The target, a TIGR02444 family protein from Gammaproteobacteria: MCADLWSFALSTYTRPGVEAACLRLQEQGADVCLLLCGAWLEQRGVGCVPERMQALQQIARPWQMQVIEPLRRVRVQWRELAQQDESLAALRERVKALELDAERQLLARLEALVLGWQAGDGVGQPQWLERLATEDAANLDPDALQQLRVEVTGT

The starting design, a 69-residue minibinder: MKEKMLEFFRKLKRENRDKVKPEDKELFDKLIERALAFVEEYGDEDNDDIDYILRRYYKFALALIEARQ

Predicted complex (target, then binder):
């Protein structure tokens, strides 16, 4: 059992196919940091109810829109330019690092929110992953979501 | 190119495994194993997503190496 969200994410990524599934879900608009937080809450037995989902999304959506997505867009846009420009390639490496640091920061913010939520408090069922995925993005690949479900359950 | 990425993760493990806390060594080994498997399967592709995923594995491994509180 993982005591913090970062360690849970790390452990989950040691499992085959998780990285590909998460990448596909992210390409389709899912917030993978939020999904991993949901899976971690399931492991802890924390009940899923609309106000808790809304609280998580109030943290995650602005961070994704204002911090992570702009960095990702720069990384993508500079790819071809950087192939022929060493100085730009060096800057792009720093952008990639910032994007990953921003994801870790999001996980930290979500963790801080949920640490007071207790298992067994009679509030809702502890099923988060699919509910968060459905609310956050439409038309997610069900095979990718199922792959992530399988691997987080085996955590 | 693929060979360089393989050696990078092999060297990372070789040089740093002793710094990893005993309770985290199995997890560290699995992270490196996943990174190496990923390089074997995709390492010949010049794909931005491949590099991003490998960088994520590197950041996770570093976190275990630097987990001293």
């Amino acid at each position: 059992m993982c005591a913090d969200l970062w360690s849970f994410a790390l452990s989950t990524y040691t499992r085959p196919g998780v990285e590909a599934a998460c990448l596909r879900l992210q390409e389709q608009g899912a917030d993978v940091c939020l999904l991993l937080c949901g899976a971690w809450l399931e492991q802890r037995g924390v009940g899923c109810v609309p106000e808790r989902m809304q609280a998580l999304q109030q943290i995650a959506r602005p961070w994704q829109m204002q911090v992570i997505e702009p960095l990702r867009r720069v990384r993508v846009q500079w790819r071809e330019l950087a192939q022929q420009d060493e100085s730009l390639a060096a800057l792009r490496e720093r952008v990639k690092a910032l994007e990953l640091d921003a994801e870790r920061q999001l996980l930290a913010r979500l963790e801080a929110l949920v640490l007071g939520w207790q298992a067994g408090d009679g509030v809702g069922q502890p099923q988060w992953l699919e509910r968060l995925a459905t609310e956050d993005a439409a038309n997610l690949d069900p095979d990718a979501l199922q792959q992530l479900r399988v691997e987080v359950t085996g955590t | 190119m693929k060979e360089k990425m393989l050696e990078f993760f092999r060297k990372l493990k070789r040089e740093n495994r002793d710094k990893v806390k005993p309770e985290d060594k199995e997890l560290f080994d699995k992270l490196i194993e996943r990174a190496l498997a990923f390089v074997e399967e995709y390492g010949d592709e010049d794909n931005d997503d491949i590099d991003y995923i490998l960088r994520r594995y590197y950041k996770f491994a570093l976190a275990l190496i630097e987990a001293r509180q």

The site is mostly helical. Target W6, A9, L10 and Y13 form a largely nonpolar patch, followed by T14, a short loop and the acidic E19. Further along the target chain come the basic R75 and R79, then a stretch from R92 to R104 that mixes charges with nonpolar A97 and L100. The binder faces the site with its second and third helices and their connecting loop.

All structures here are computed models, and all outcomes are predictions rather than measurements. Each trial makes a change to the template, the best binder so far, which is initially the starting design.

Problem: Is R34N predicted to bind tighter, looser or the same?

Solution: Far looser, so the template stays. Binder R34, in helix 2, rests against target T14 and P16 and forms a salt bridge with E19. Asparagine is shorter and neutral, and with it no reliable bound arrangement emerges.

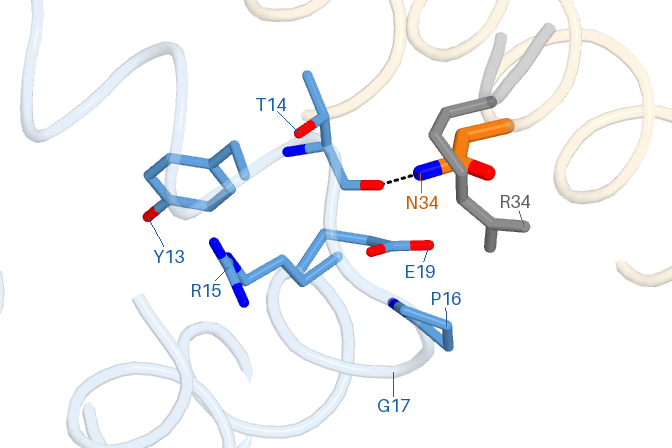
R34N beside target T14, P16 and E19, with the old side chain gray, the new one orange and target residues blue. Only one of the repeated predictions is pictured each time, with dashes for its possible hydrogen bonds; a bond that most other predictions lack is treated as absent in the text.

Problem: How does predicted binding shift, if at all, with F38R?

Solution: It shifts downward, and F38 stays. This helix 2 ring lies against target E19, whereas arginine forms a salt bridge there. Binder D48 and Y52 gain contacts, but L31, R34 and Y52 lose packing against target L10, P16 and L100, respectively. The gains apparently do not repay the losses.

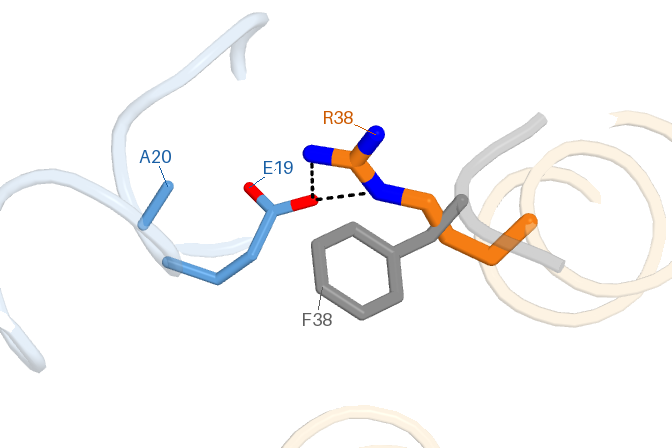
F38R beside target E19 and A20.

Problem: Does F60V make the modelled binder stickier?

Solution: No, far less sticky, and the change is dropped. Binder F60, in helix 3, covers target W6, A9, L10 and Y13. The valine variant cannot be placed with confidence, perhaps because this small, branched side chain cannot span the patch.

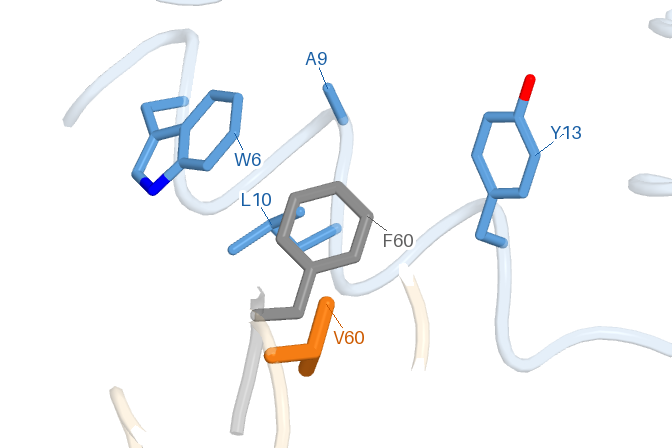
F60V among target W6, A9, L10 and Y13.

Problem: Does F60W push the computed affinity up or down?

Solution: Down, so F60 remains. Tryptophan touches the same target residues as phenylalanine, so the contacts do not explain the decline. The larger ring may simply fit less comfortably.

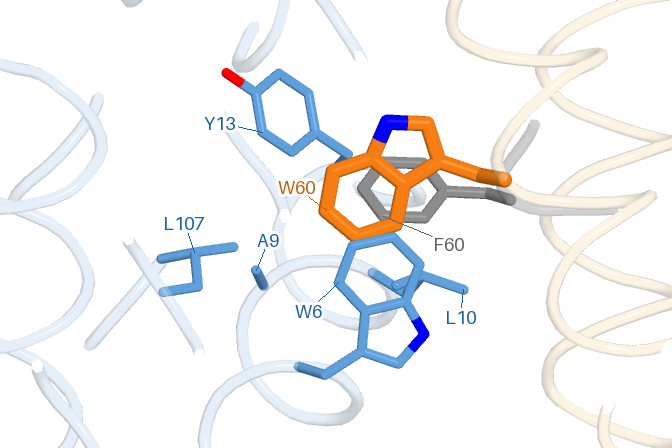
F60W among target W6, A9, L10, Y13 and L107.

Problem: Would A63E be preferred over the template for engaging the target?

Solution: No, neither is predicted to bind better, and the template stands. Binder A63, in helix 3, touches target W6. Glutamate keeps that contact and pairs with target R104, which binder K59 now also touches. These additions bring no clear benefit here.

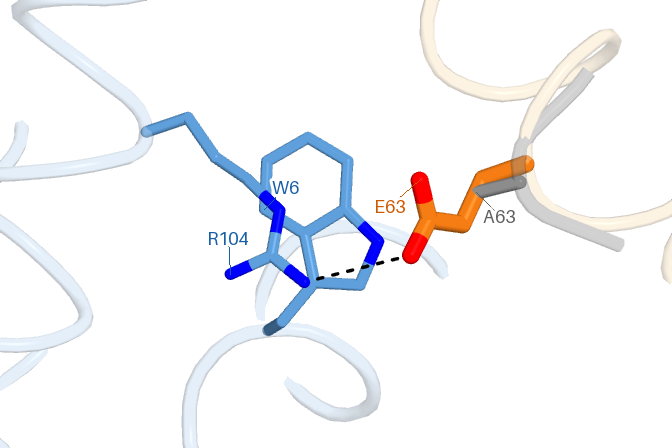
A63E beside target W6 and R104.

Problem: Give a verdict on L64M: tighter, looser or the same predicted binding?

Solution: About the same, so L64 stays. Either side chain reaches target L10 from helix 3, although with methionine binder L31 loses its own contact there. One medium-sized nonpolar residue seems able to stand in for another.

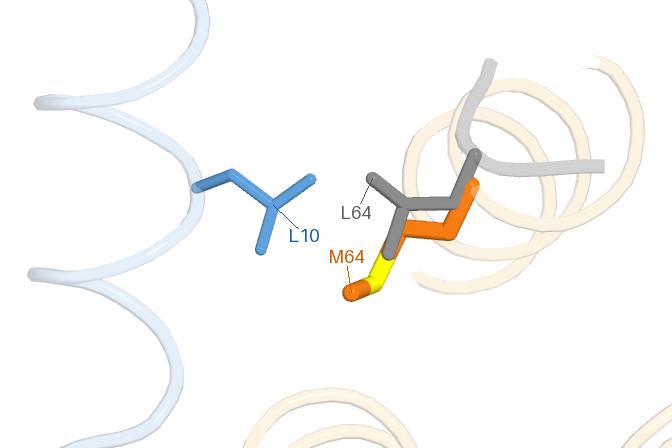
L64M beside target L10.

Problem: What shift in binding, if any, is expected with A63L?

Solution: A downward one, and leucine is set aside. It touches target W6 as alanine does, but binder Y57 loses its hydrogen bond to the backbone of target Y13. The branched, nonpolar bulk may nudge helix 3 out of position.

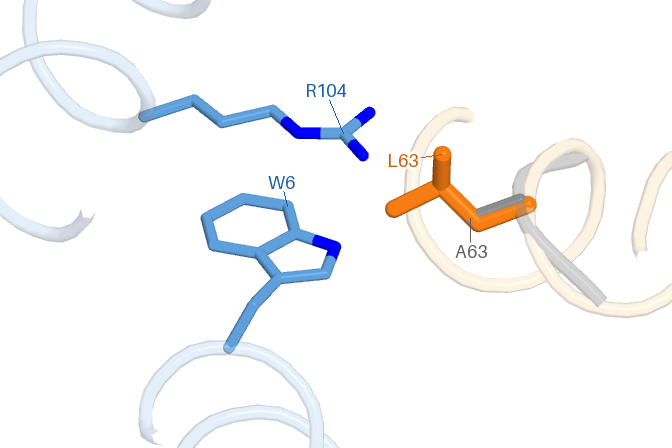
A63L beside target W6 and R104.

Problem: Is R34E predicted to make the binder stickier?

Solution: No, far less sticky, so R34 stays. The variant has no dependable placement on the target. A negative charge where arginine paired with target E19 is probably repelled, and the shorter chain may also miss target T14 and P16.

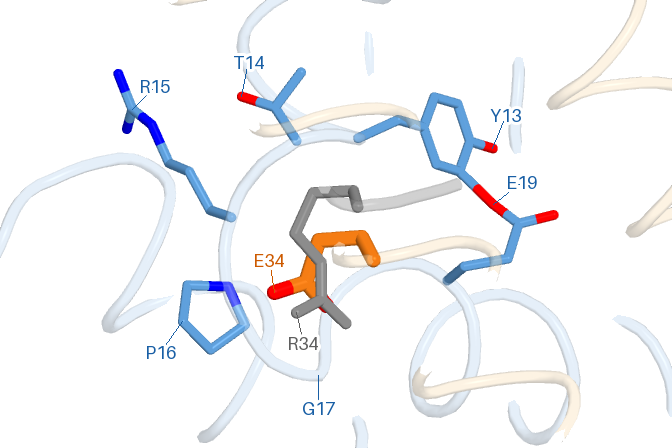
R34E beside target T14, P16 and E19.

Problem: In your opinion, does K30S push predicted affinity up or down?

Solution: Neither direction, it seems, and K30 is kept. Serine, like lysine, touches target T14 from helix 2. Binder R34 loses its salt bridge to target E19, and F38 its packing there, suggesting that neither contact is indispensable.

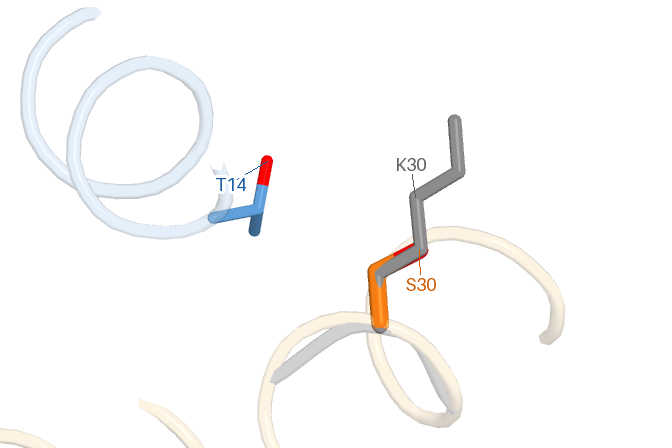
K30S beside target T14.

Problem: Would the predictions favor D51E over the template?

Solution: No, they come out about level, so D51 remains. Both acids form a salt bridge from helix 3 to target K96. The longer glutamate also approaches the like-charged target E93, without evident cost.

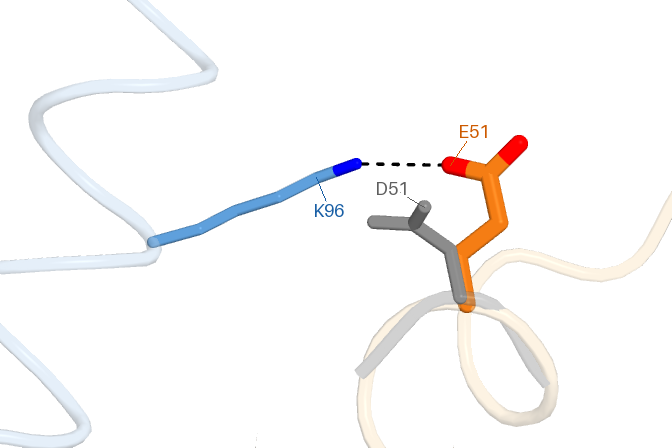
D51E beside target K96.

Problem: Is modelled binding tighter, looser or the same with R34M?

Solution: Far looser, and the template is unchanged. Methionine is long and flexible, so it could in principle replace arginine against target T14 and P16, yet no convincing complex results. The position appears to need arginine's combination of reach and a positive, hydrogen-bonding tip.

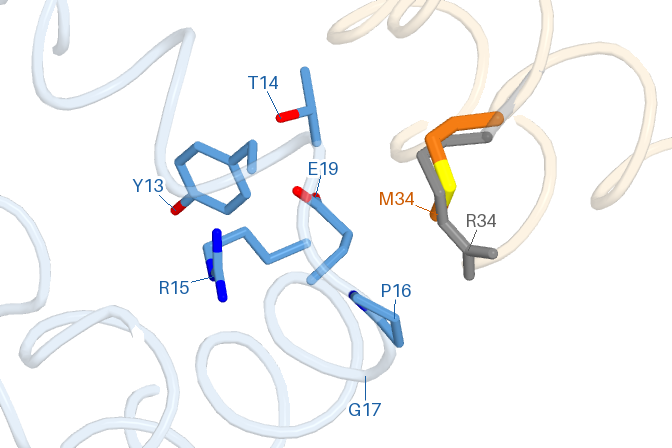
R34M beside target T14, P16 and E19.

Problem: Can you tell how predicted binding shifts, if at all, with A63S?

Solution: It shifts upward, and A63S enters the template. Serine retains alanine's packing against target W6 and adds a hydrogen bond to it. That bond, absent from the glutamate and leucine trials above, is the likely source of the gain.

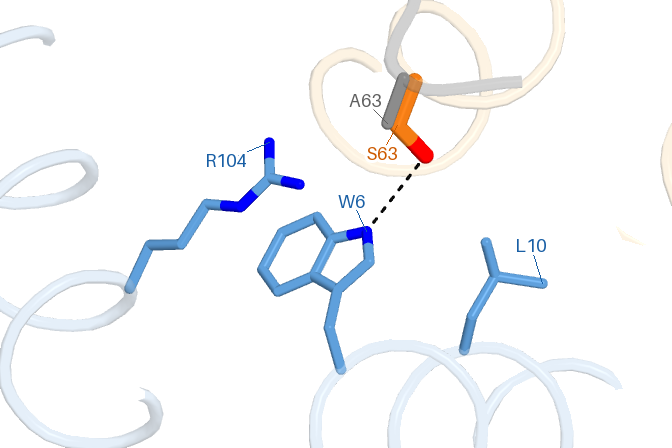
A63S beside target W6, L10 and R104.

Problem: Should we expect R55F to make the binder stickier?

Solution: Yes, it is predicted to be stickier, and R55F joins A63S in the template. Binder R55, in helix 3, pairs with target E93 but presses against the positive K96. Phenylalanine instead lies across target K96, A97 and L100, plausibly easing repulsion while burying nonpolar surface. Elsewhere, binder D48 gains a salt bridge to target R79, D46 loses its backbone hydrogen bond there, and binder L27 and Y52 shed some packing.

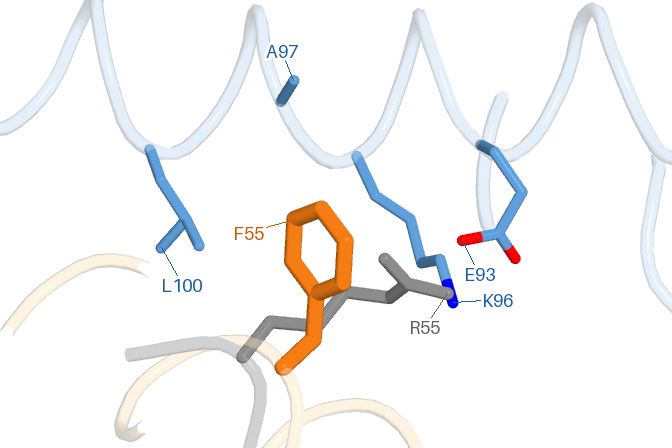
R55F among target E93, K96, A97 and L100.

Problem: Which way does D49W push the computed affinity?

Solution: Far down, so D49 stays. At the start of helix 3, both side chains touch target L23, and tryptophan removes a negative charge near target E27. Binder N47 gains a backbone hydrogen bond to target R79, but binder Y52 loses target L100 and K59 its salt bridge to target D101. The bulky ring may displace the helix.

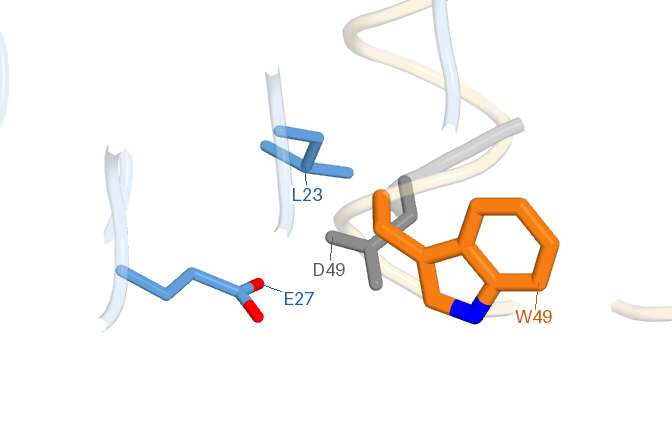
D49W beside target L23 and E27.

Problem: Would D48W be a better choice than the template for engaging the target?

Solution: No, the template is predicted to bind far better and is retained. From the binder's loop, D48 forms salt bridges with target R75, R79 and R92, whereas tryptophan only grazes R79. Binder D49 picks up target R75, but binder Y52 and F55 both leave target L100. This arginine cluster appears to need an acidic partner.

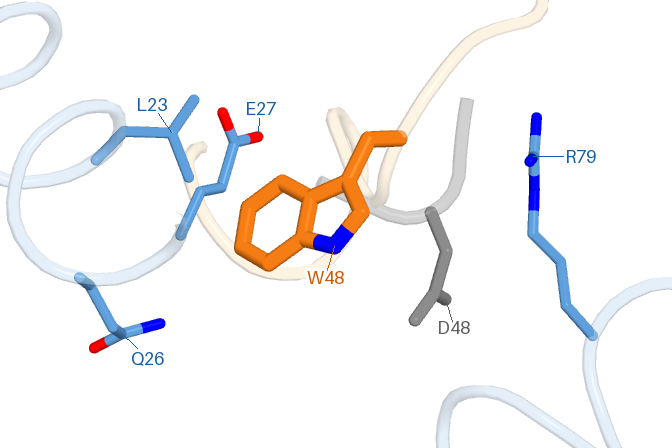
D48W near target L23, Q26, E27 and R79, with the old binder overlaid on the new pose.

Problem: What is your verdict on S63E: tighter, looser or the same predicted binding?

Solution: Tighter, and the template now carries E63 with F55. Glutamate gives up serine's packing against target W6 but still hydrogen-bonds to it, and adds a salt bridge to target R104. In the earlier A63E trial, on a template without F55, it lacked the hydrogen bond, so making both links may be what counts. Other shifts may contribute: binder L27, Y42 and N47 gain contacts with target T14, A20 and E27, while binder R34 and D48 lose salt bridges to target E19 and R75.

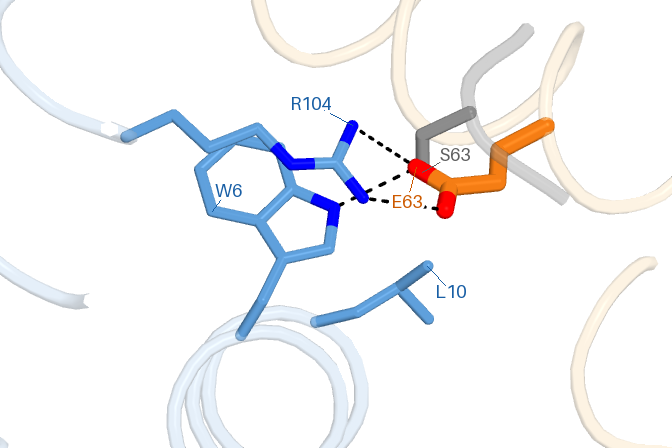
S63E beside target W6, L10 and R104.

Problem: How, if at all, does D46P shift modelled binding?

Solution: Downward, so D46 is kept. In the current template this loop aspartate forms a salt bridge with target R79, while proline makes no lasting contact. Packing around target L10 and S11 also rearranges. The lost charge, a stiffer loop or both could be responsible.

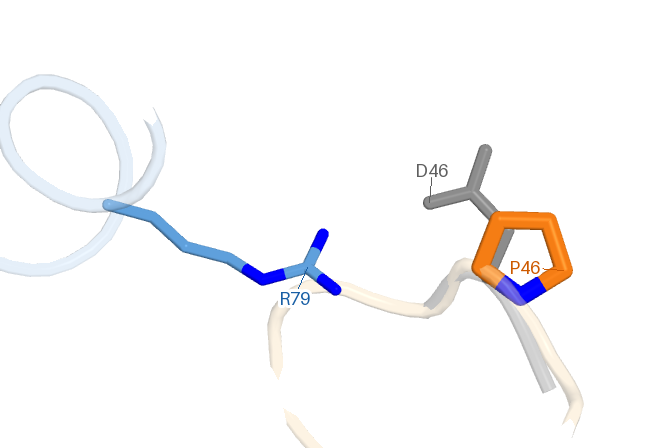
D46P beside target R79.

Problem: Does K30H make the binder stickier in the prediction?

Solution: No, about equally sticky, and K30 remains. Lysine rests against target T14, which histidine only brushes. As with serine, the identity of this side chain seems to matter little.

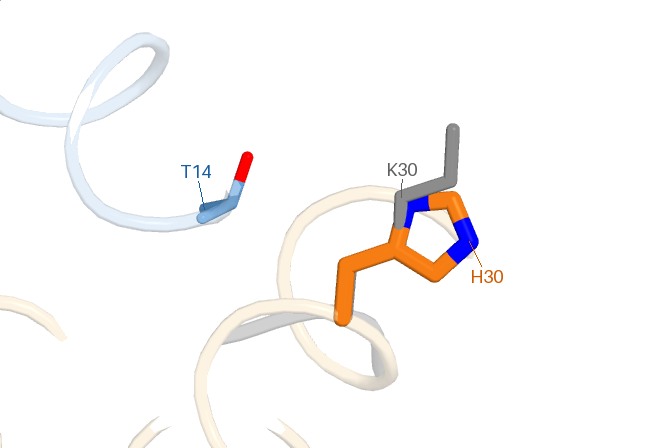
K30H beside target T14.

The best design carries R55F/A63E relative to the start and is predicted to bind far better than it: MKEKMLEFFRKLKRENRDKVKPEDKELFDKLIERALAFVEEYGDEDNDDIDYILFRYYKFALELIEARQ

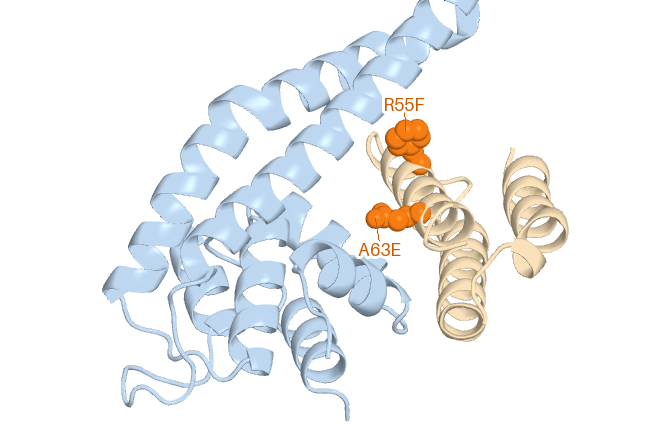
The final complex, with the target pale blue, the binder pale orange and side chains that differ from the start as orange spheres.

Against this target, the predictions favor a binder anchored by arginine at 34, beside target T14 and P16, and phenylalanine at 60, over target W6, L10 and Y13. They favor aspartates at binder 46, 48 and 49, facing the target's arginines, and a nonpolar ring at 55, across target K96, A97 and L100. Binder position 63 does best with a side chain that hydrogen-bonds to target W6, especially a glutamate that also reaches target R104.

Binder positions 30, 51 and 64 tolerate the changes tried. The predictions disfavor replacing R34, shrinking or enlarging F60, and placing arginine at 38, proline at 46, tryptophan at 48 or 49, or leucine at 63. An added salt bridge alone does not ensure better predicted binding, so weigh it against what happens across the rest of the interface.